# Fitting an antibody around a phenylalanine on acylphosphatase

Let us begin with a phenylalanine. It sat in a loop of our target, an acylphosphatase from rosid plants, and both chains of the starting antibody Fv met at its ring. Every structure and outcome you will see was computed by a model, and none was measured in an experiment.

The target: MATPQASGDSSQPSQAKTVRVVIKGRVQGVFYRNWTIENATQLGLKGWVRNRRDGSVEALFSGSPDSVQEMEQRCRRGPPAAMVTGLQVFPSNEDPGTGFERKPTV

The starting Fv: VH: EVQLVQSGAEVKKPGSSVKVSCKASGGLNSRYAISWVRQAPGQGLEWMGVILLTTGTANYAQKFQGRVTITADESTSTAYMELSSLRSEDTAVYYCARQIIEERYPLSWGQGTLVTVSS VL: NFMLTQPHSVSESPGKTVTISCTRSSGKSPLLFLQWYQQRPGSAPTTVIYEGTKRPSGVPDRFSGSIDSSSNSASLTISGLKTEDEADYYCQSFDFNRTADVFGGGTKLTVL

Predicted structure:
Amino acid sequence: MATPQASGDSSQPSQAKTVRVVIKGRVQGVFYRNWTIENATQLGLKGWVRNRRDGSVEALFSGSPDSVQEMEQRCRRGPPAAMVTGLQVFPSNEDPGTGFERKPTV
Amino acid sequence: EVQLVQSGAEVKKPGSSVKVSCKASGGLNSRYAISWVRQAPGQGLEWMGVILLTTGTANYAQKFQGRVTITADESTSTAYMELSSLRSEDTAVYYCARQIIEERYPLSWGQGTLVTVSS
Amino acid sequence: NFMLTQPHSVSESPGKTVTISCTRSSGKSPLLFLQWYQQRPGSAPTTVIYEGTKRPSGVPDRFSGSIDSSSNSASLTISGLKTEDEADYYCQSFDFNRTADVFGGGTKLTVL
């Protein structure tokens, strides 16, 4: 298993999981970033979302492993106008900050 | 500064169609969405649908599925809403409203178009 | 699918303060993308608050917005009421899961 431990042998359920995701497809100009902010905030996640100049959407999600997993599943669908063709997940140690933010395009 | 200028008032018979135009003086480009919202006399605002200019696709309120068509023409900076099979209950002021998809979401409103459906 | 609920009417005297509520019907989540519009008779709506708390340029600072995450609600507060504030007020949000605008039913403000 990668950094996210679904069947972990730890009894520390409050330990935060942090992932960076890259979402590919027709995902820009379809409300993906604001959809992400709404859904991540609903799930109690910290982090950020941004567009990339290569046409992808990139996000950082940090919170309970169950909430992070749920957000990853939601990102595979996205908002209705999106067409997601790929989602890559990377473990991360980045400080997620105190809320969920929209970052400038890179 | 963007102004949304809509076509003039219309009087229609039941069973006919109406097509309302909405021209954006600052232009329309692929970052915009145009919503259509109507208001019957003495009533509140009722969302009808939206077109996303990034994809050219529209999404409609369930109540209007099958009767409403929303389109846009970037070359003339104009959005259109067509409502078919008109009934007296469709008498309302019809508004277009623009938002920038990549930004925060206050709607910028057109002046409204009165459509009266009477026999 | 959520709805936004507002009181049908409110009234208050000039110089006083009024608060108009807007409650989201489903889910327990913040109202992050909520707008308030003012509509005077015979006119199109205009924005007085966006994103729950932000005021567009040109809107008097006596208009303020707040979010109460615990009750899934938002409020528009108008202090120092003037007769020109008499209007209908609508809250609006966007359902990003449906790509749809959601409007409250509207509140008629009477300034007595």

HC and LC mark the antibody's heavy and light chains, each numbered sequentially, and residues without a prefix belong to the target. Our phenylalanine was F31, between G29 and V30 in its loop and a helix carrying R33, N34, W35 and E38. Each variant was built on the best design so far, the incumbent, and compared with it.

## HC L52D, HC T55D, HC I101P and LC N97Y

We start with four replacements at once. HC L52 had rested on F31, HC T55 on R26, and HC I101 on G29 and F31, while LC N97 had hydrogen-bonded to W35.

The predicted loss was large, and the antibody could not be placed with confidence. A charge beside F31 or a proline in CDR-H3 may have been responsible, but neither was tried alone.

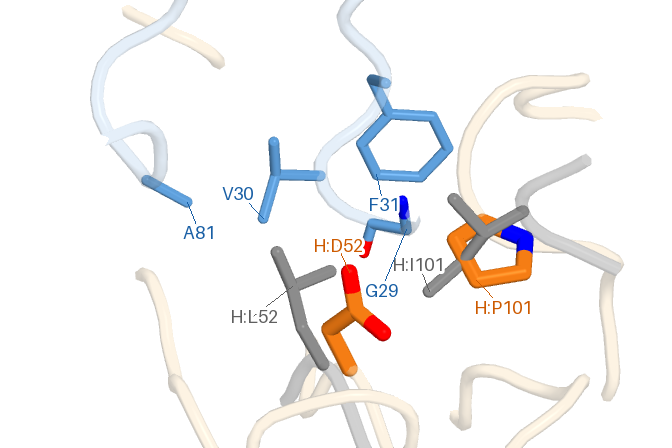
HC I101P and HC L52D are overlaid on the earlier pose near G29, V30, F31 and A81, with old side chains gray, new ones orange and target residues blue. Only one of the repeated predictions is pictured each time, with dashes for its possible hydrogen bonds; the text goes by what most predictions agree on, which may be fewer bonds.

## HC Q99E, LC F33M, LC F94W and LC N97Y

HC Q99 and LC F94 had both touched F31, LC F33 had lain against N34 and I37, and LC N97 had bonded to W35.

This variant underperformed in silico. LC Y97 bonded to N39 instead, the other new side chains kept their partners, and LC T99 lost F31. Perhaps the larger rings crowded CDR-L3.

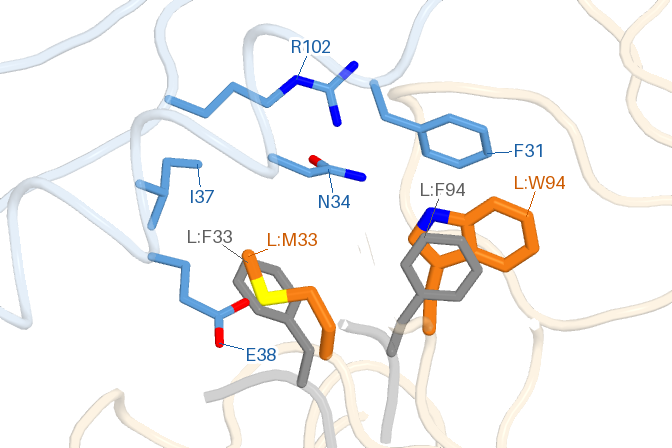
LC F33M and LC F94W appear with F31, N34, I37, E38 and R102.

## HC L52I

Next, a CDR-H2 leucine lying against F31 became its isomer.

The prediction hardly moved, so the incumbent stayed. Isoleucine still met the ring, and HC T54 reached V30, suggesting that either aliphatic shape could fit.

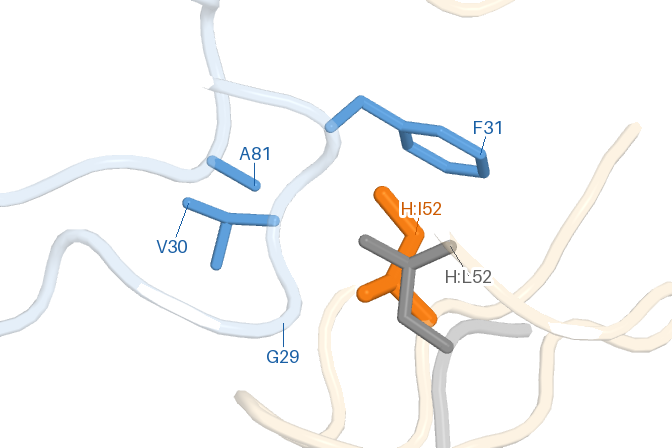
HC L52I is shown beside G29, V30, F31 and A81.

## LC F96Q

In CDR-L3, glutamine replaced a ring that had nestled against F31, N34 and W35.

This was expected to hurt badly, and no reliable pose emerged. A flexible amide presumably could not supply the broad surface that had bridged the target's loop and helix.

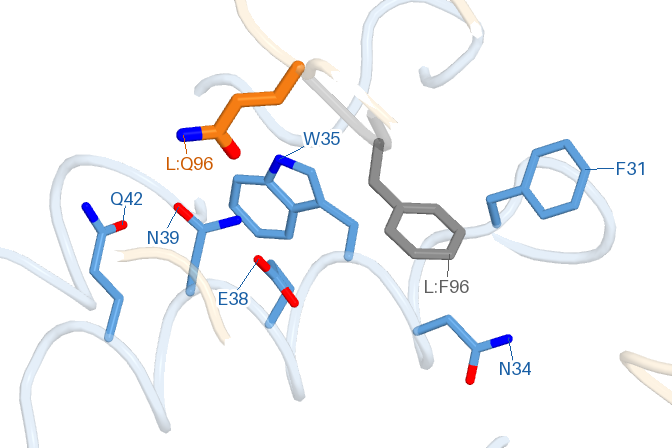
LC F96Q is overlaid on the earlier pose near F31, N34, W35 and E38.

## HC R104L

HC R104, in CDR-H3, had held its positive charge close to another on the target's R102. What would leucine do?

It made little computed difference and was not kept. The like-charge pairing vanished and leucine touched N34, so the repulsion had probably cost little.

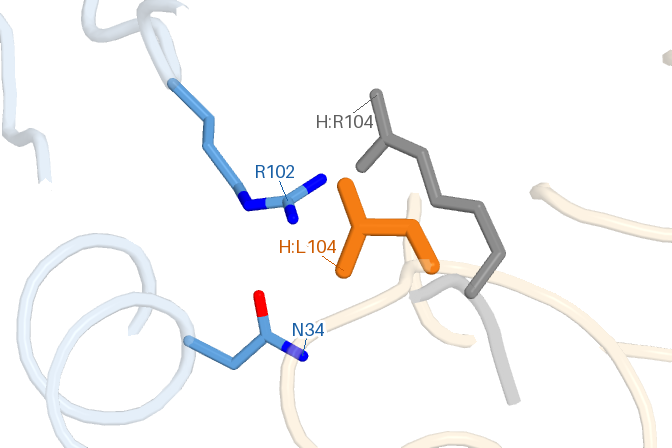
HC R104L is shown with N34 and R102.

## LC N97Q

Here the amide that had bonded to W35 was lengthened by one carbon.

The variant ran level with the incumbent in silico and was set aside. Glutamine kept the bond, suggesting some tolerance in reach, while HC E102 exchanged partners along the target's backbone.

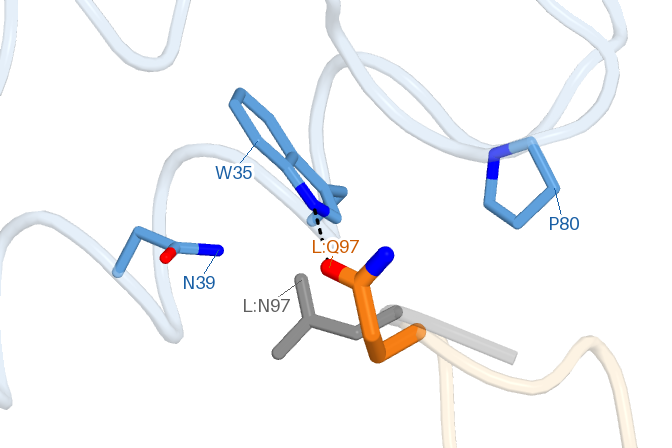
LC N97Q appears beside W35, N39 and P80.

## HC T54S, HC I101A, LC S29M and LC F96Y

HC T54 had bonded to the G29 backbone, and HC I101 had covered G29 and F31. LC S29 had grazed E38, and LC F96 had spanned F31, N34 and W35.

Together the replacements were predicted to be neutral, leaving the incumbent in place. Serine kept the backbone bond, alanine lost G29, methionine found no lasting partner, and tyrosine added a hydrogen bond to N34. Gains and losses may have cancelled.

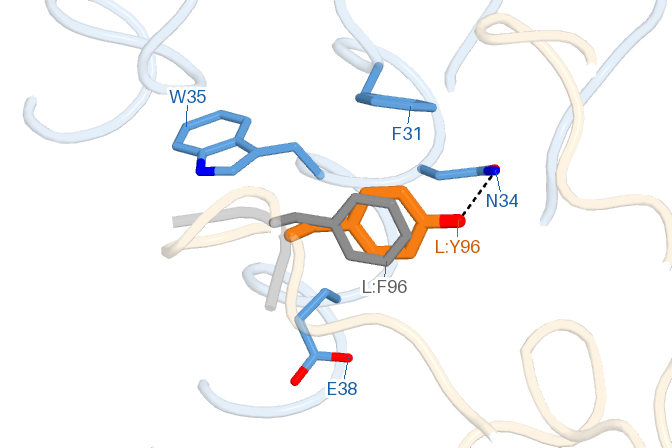
LC F96Y is shown among F31, N34, W35 and E38.

## LC F96Y

Now the tyrosine came alone, adding just a hydroxyl to the ring against F31, N34 and W35.

It outperformed the starting design in silico and became the incumbent. The ring kept its packing and gained the bond to N34, the likely source of the benefit. Its three earlier companions had apparently offset that benefit.

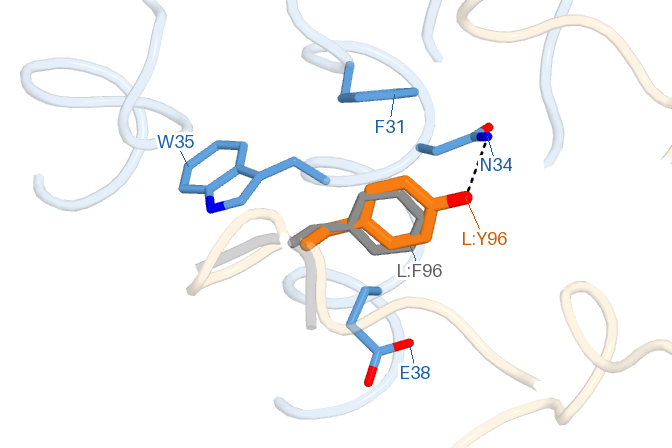
LC F96Y alone is shown with F31, N34, W35 and E38.

## LC P30H, LC Y96V, LC N97T and LC R98L

This set replaced the new tyrosine, with its hold on F31, N34 and W35. LC P30 had leaned on T41, LC N97 had by now bonded to both W35 and N39, and LC R98 had brushed P80.

The result was a predicted loss. Histidine gained I37 and a bond to the F100 backbone, but valine gave up F31 and the N34 bond, and threonine lost the asparagine's bonds. The damage in CDR-L3 plausibly outweighed the additions.

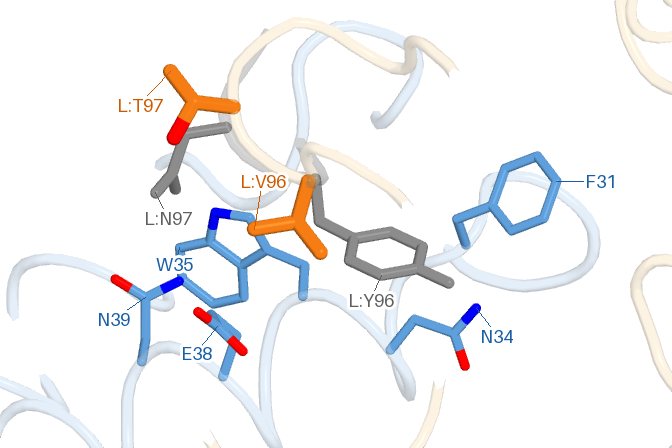
LC Y96V and LC N97T appear with F31, N34, W35, E38 and N39.

## HC L52R

We return to the leucine against F31, this time with arginine.

The variant underperformed severely in silico. Arginine still touched F31, but the bonds from HC T54 to G29 and from LC Y96 to N34 disappeared. Accommodating a long, charged side chain seemingly disturbed both chains, despite a new salt bridge from HC E103 to R33.

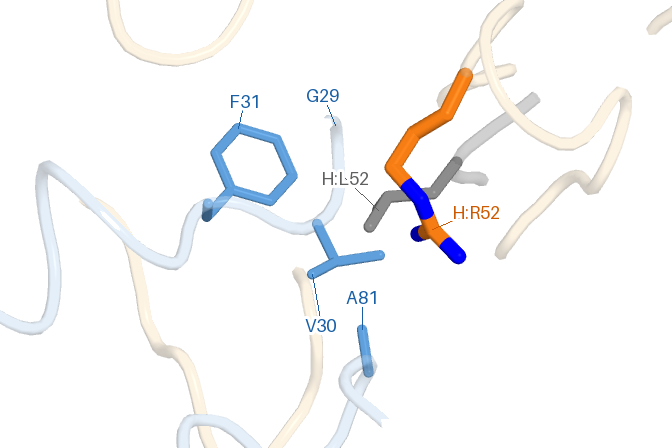
HC L52R is shown near G29, V30, F31 and A81.

## HC Q99Y, HC E102M, LC F33L and LC F94Y

HC E102 had formed a salt bridge with R33 and bonded to the backbone from F31 to R33. HC Q99 and LC F94 had touched F31, and LC F33 had met N34 and I37.

A large predicted loss followed. Methionine lay against Q28 and G29 without those polar bonds. HC Y99 kept F31, but LC Y94 lost it and LC L33 scarcely reached N34. I would suspect the missing carboxylate first, although no variant isolated it.

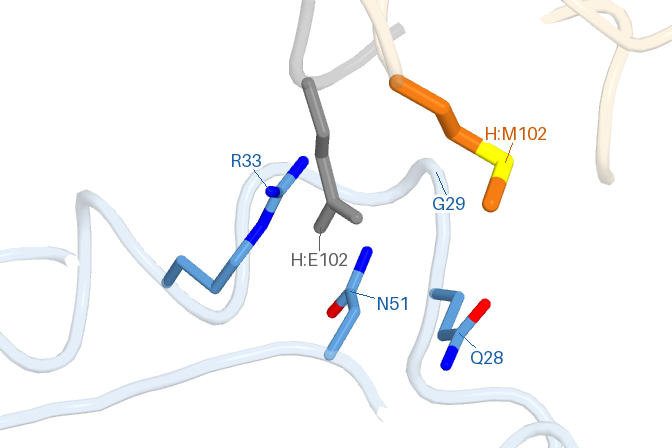
HC E102M appears with Q28, G29, R33 and N51, the old binder overlaid on the new pose.

## LC S29D

In CDR-L1, aspartate replaced a serine that had only skimmed E38.

The replacement was expected to hurt. Aspartate touched Q42 and bonded to its backbone, but it also brought a negative charge near E38, and that repulsion probably dominated.

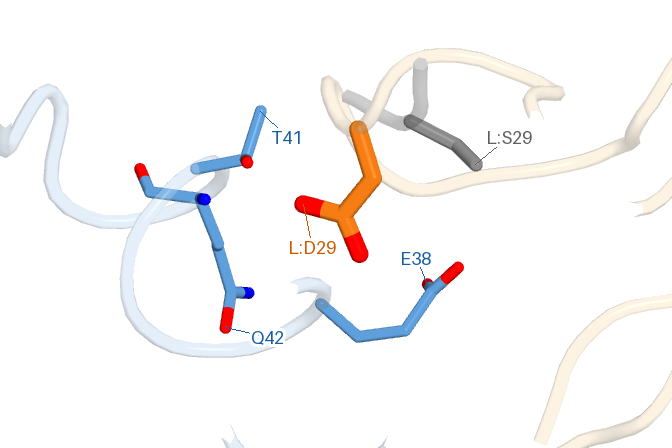
LC S29D is shown beside E38, T41 and Q42.

## LC R98T

This CDR-L3 arginine had made only glancing contact with P80 before becoming threonine.

The variant underperformed in silico. Threonine touched P80 just as lightly, so the contacts did not explain the result.

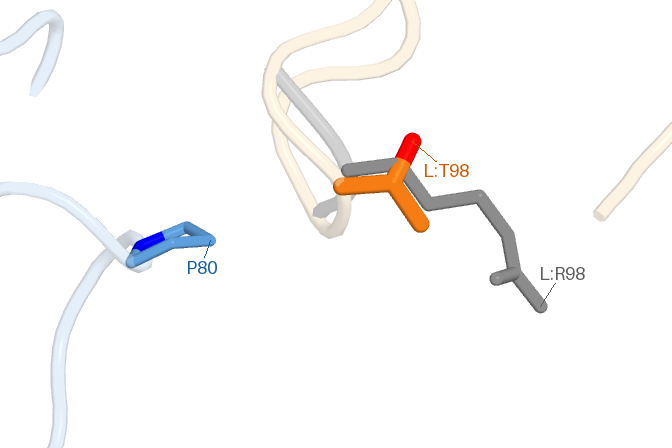
LC R98T is shown with P80.

## HC L52V, HC I100D, HC I101V and LC P30S

HC L52 had rested on F31, HC I101 on G29 and F31, and LC P30 on T41. HC I100 had lacked a consistent target partner.

The set brought a predicted gain, and all four replacements entered the incumbent. HC V101 and LC S30 kept the old contacts, HC V52 eased away from F31, and HC D100 remained unengaged. Meanwhile HC A33 reached F31, and HC T54 met R26 and V30. Smaller side chains may have let the target's loop settle closer, though no single replacement could be credited.

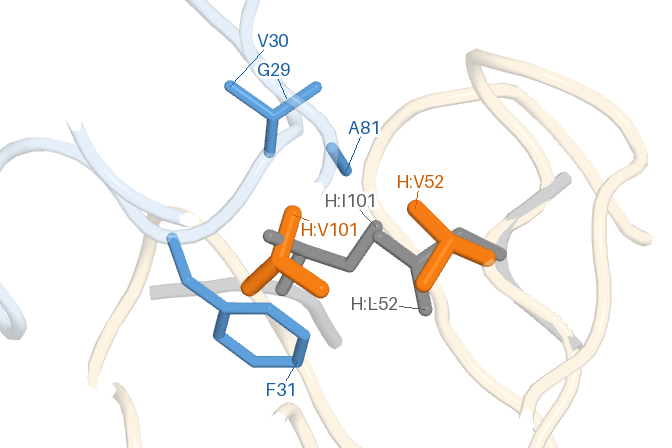
HC I101V and HC L52V appear around G29, V30, F31 and A81.

## HC Q99R

By now HC Q99, in CDR-H3, only grazed F31, and arginine took its place.

The computed result was a draw, and glutamine stayed. Arginine lay more fully against F31, but LC Y96 lost its bond to N34, possibly an even trade.

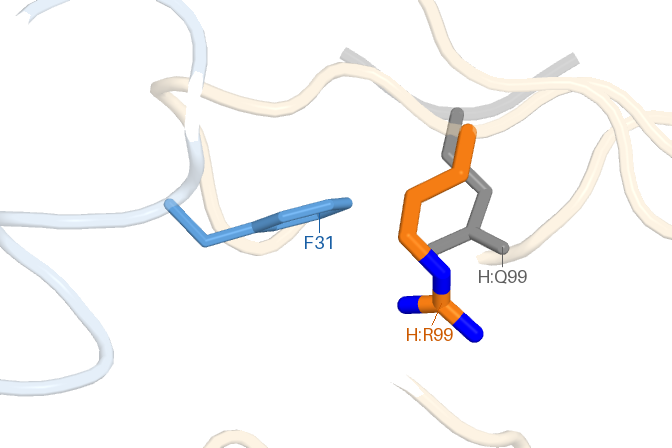
HC Q99R is shown beside F31.

## LC F94M

In CDR-L3, methionine replaced a phenylalanine that had pressed against F31.

This was expected to help, and the variant became the incumbent. Methionine kept F31, while HC V52 and HC T55 reached A81 and HC V101 reached V30. A flexible side chain may have let the target sit more snugly against the heavy chain.

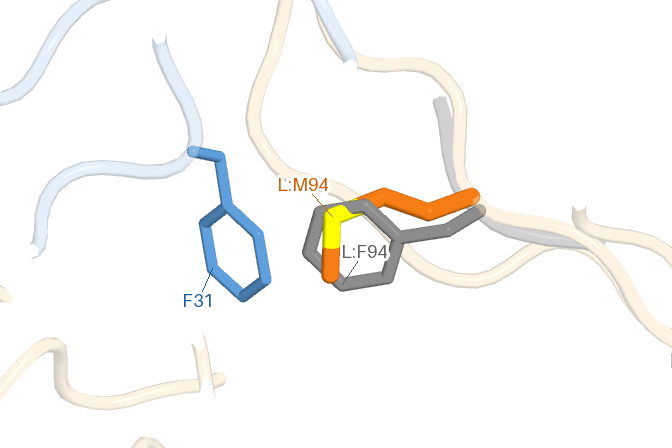
LC F94M is shown next to F31.

## What the target asked of a binder

That variant was the overall best, far outperforming the start in silico with a confidently modelled interface. It carried HC L52V, HC I100D, HC I101V, LC P30S, LC F94M and LC F96Y.

Its sequence: VH: EVQLVQSGAEVKKPGSSVKVSCKASGGLNSRYAISWVRQAPGQGLEWMGVIVLTTGTANYAQKFQGRVTITADESTSTAYMELSSLRSEDTAVYYCARQDVEERYPLSWGQGTLVTVSS VL: NFMLTQPHSVSESPGKTVTISCTRSSGKSSLLFLQWYQQRPGSAPTTVIYEGTKRPSGVPDRFSGSIDSSSNSASLTISGLKTEDEADYYCQSMDYNRTADVFGGGTKLTVL

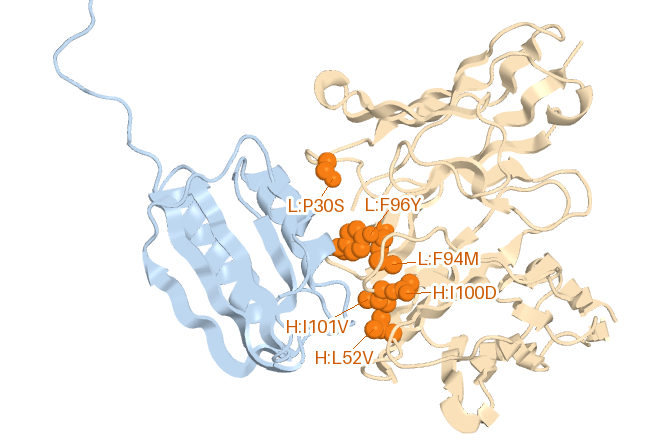
The final complex shows the target in pale blue, the binder in pale orange and the replaced side chains as orange spheres.

So what should you take away? The predictions favored a close, largely nonpolar pocket around F31, with modest aliphatic side chains at HC positions 52 and 101 and methionine at LC position 94. At LC position 96 they favored an aromatic ring, preferably tyrosine for its bond to N34.

Around that pocket, the favored design kept HC E102 paired with R33, HC T54 bonded to the G29 backbone, LC F33 against the helix, and an amide at LC position 97 facing W35. The predictions argued against charge at HC position 52, an acid at LC position 29 near E38, threonine in place of LC R98, and giving up the ring at LC position 96.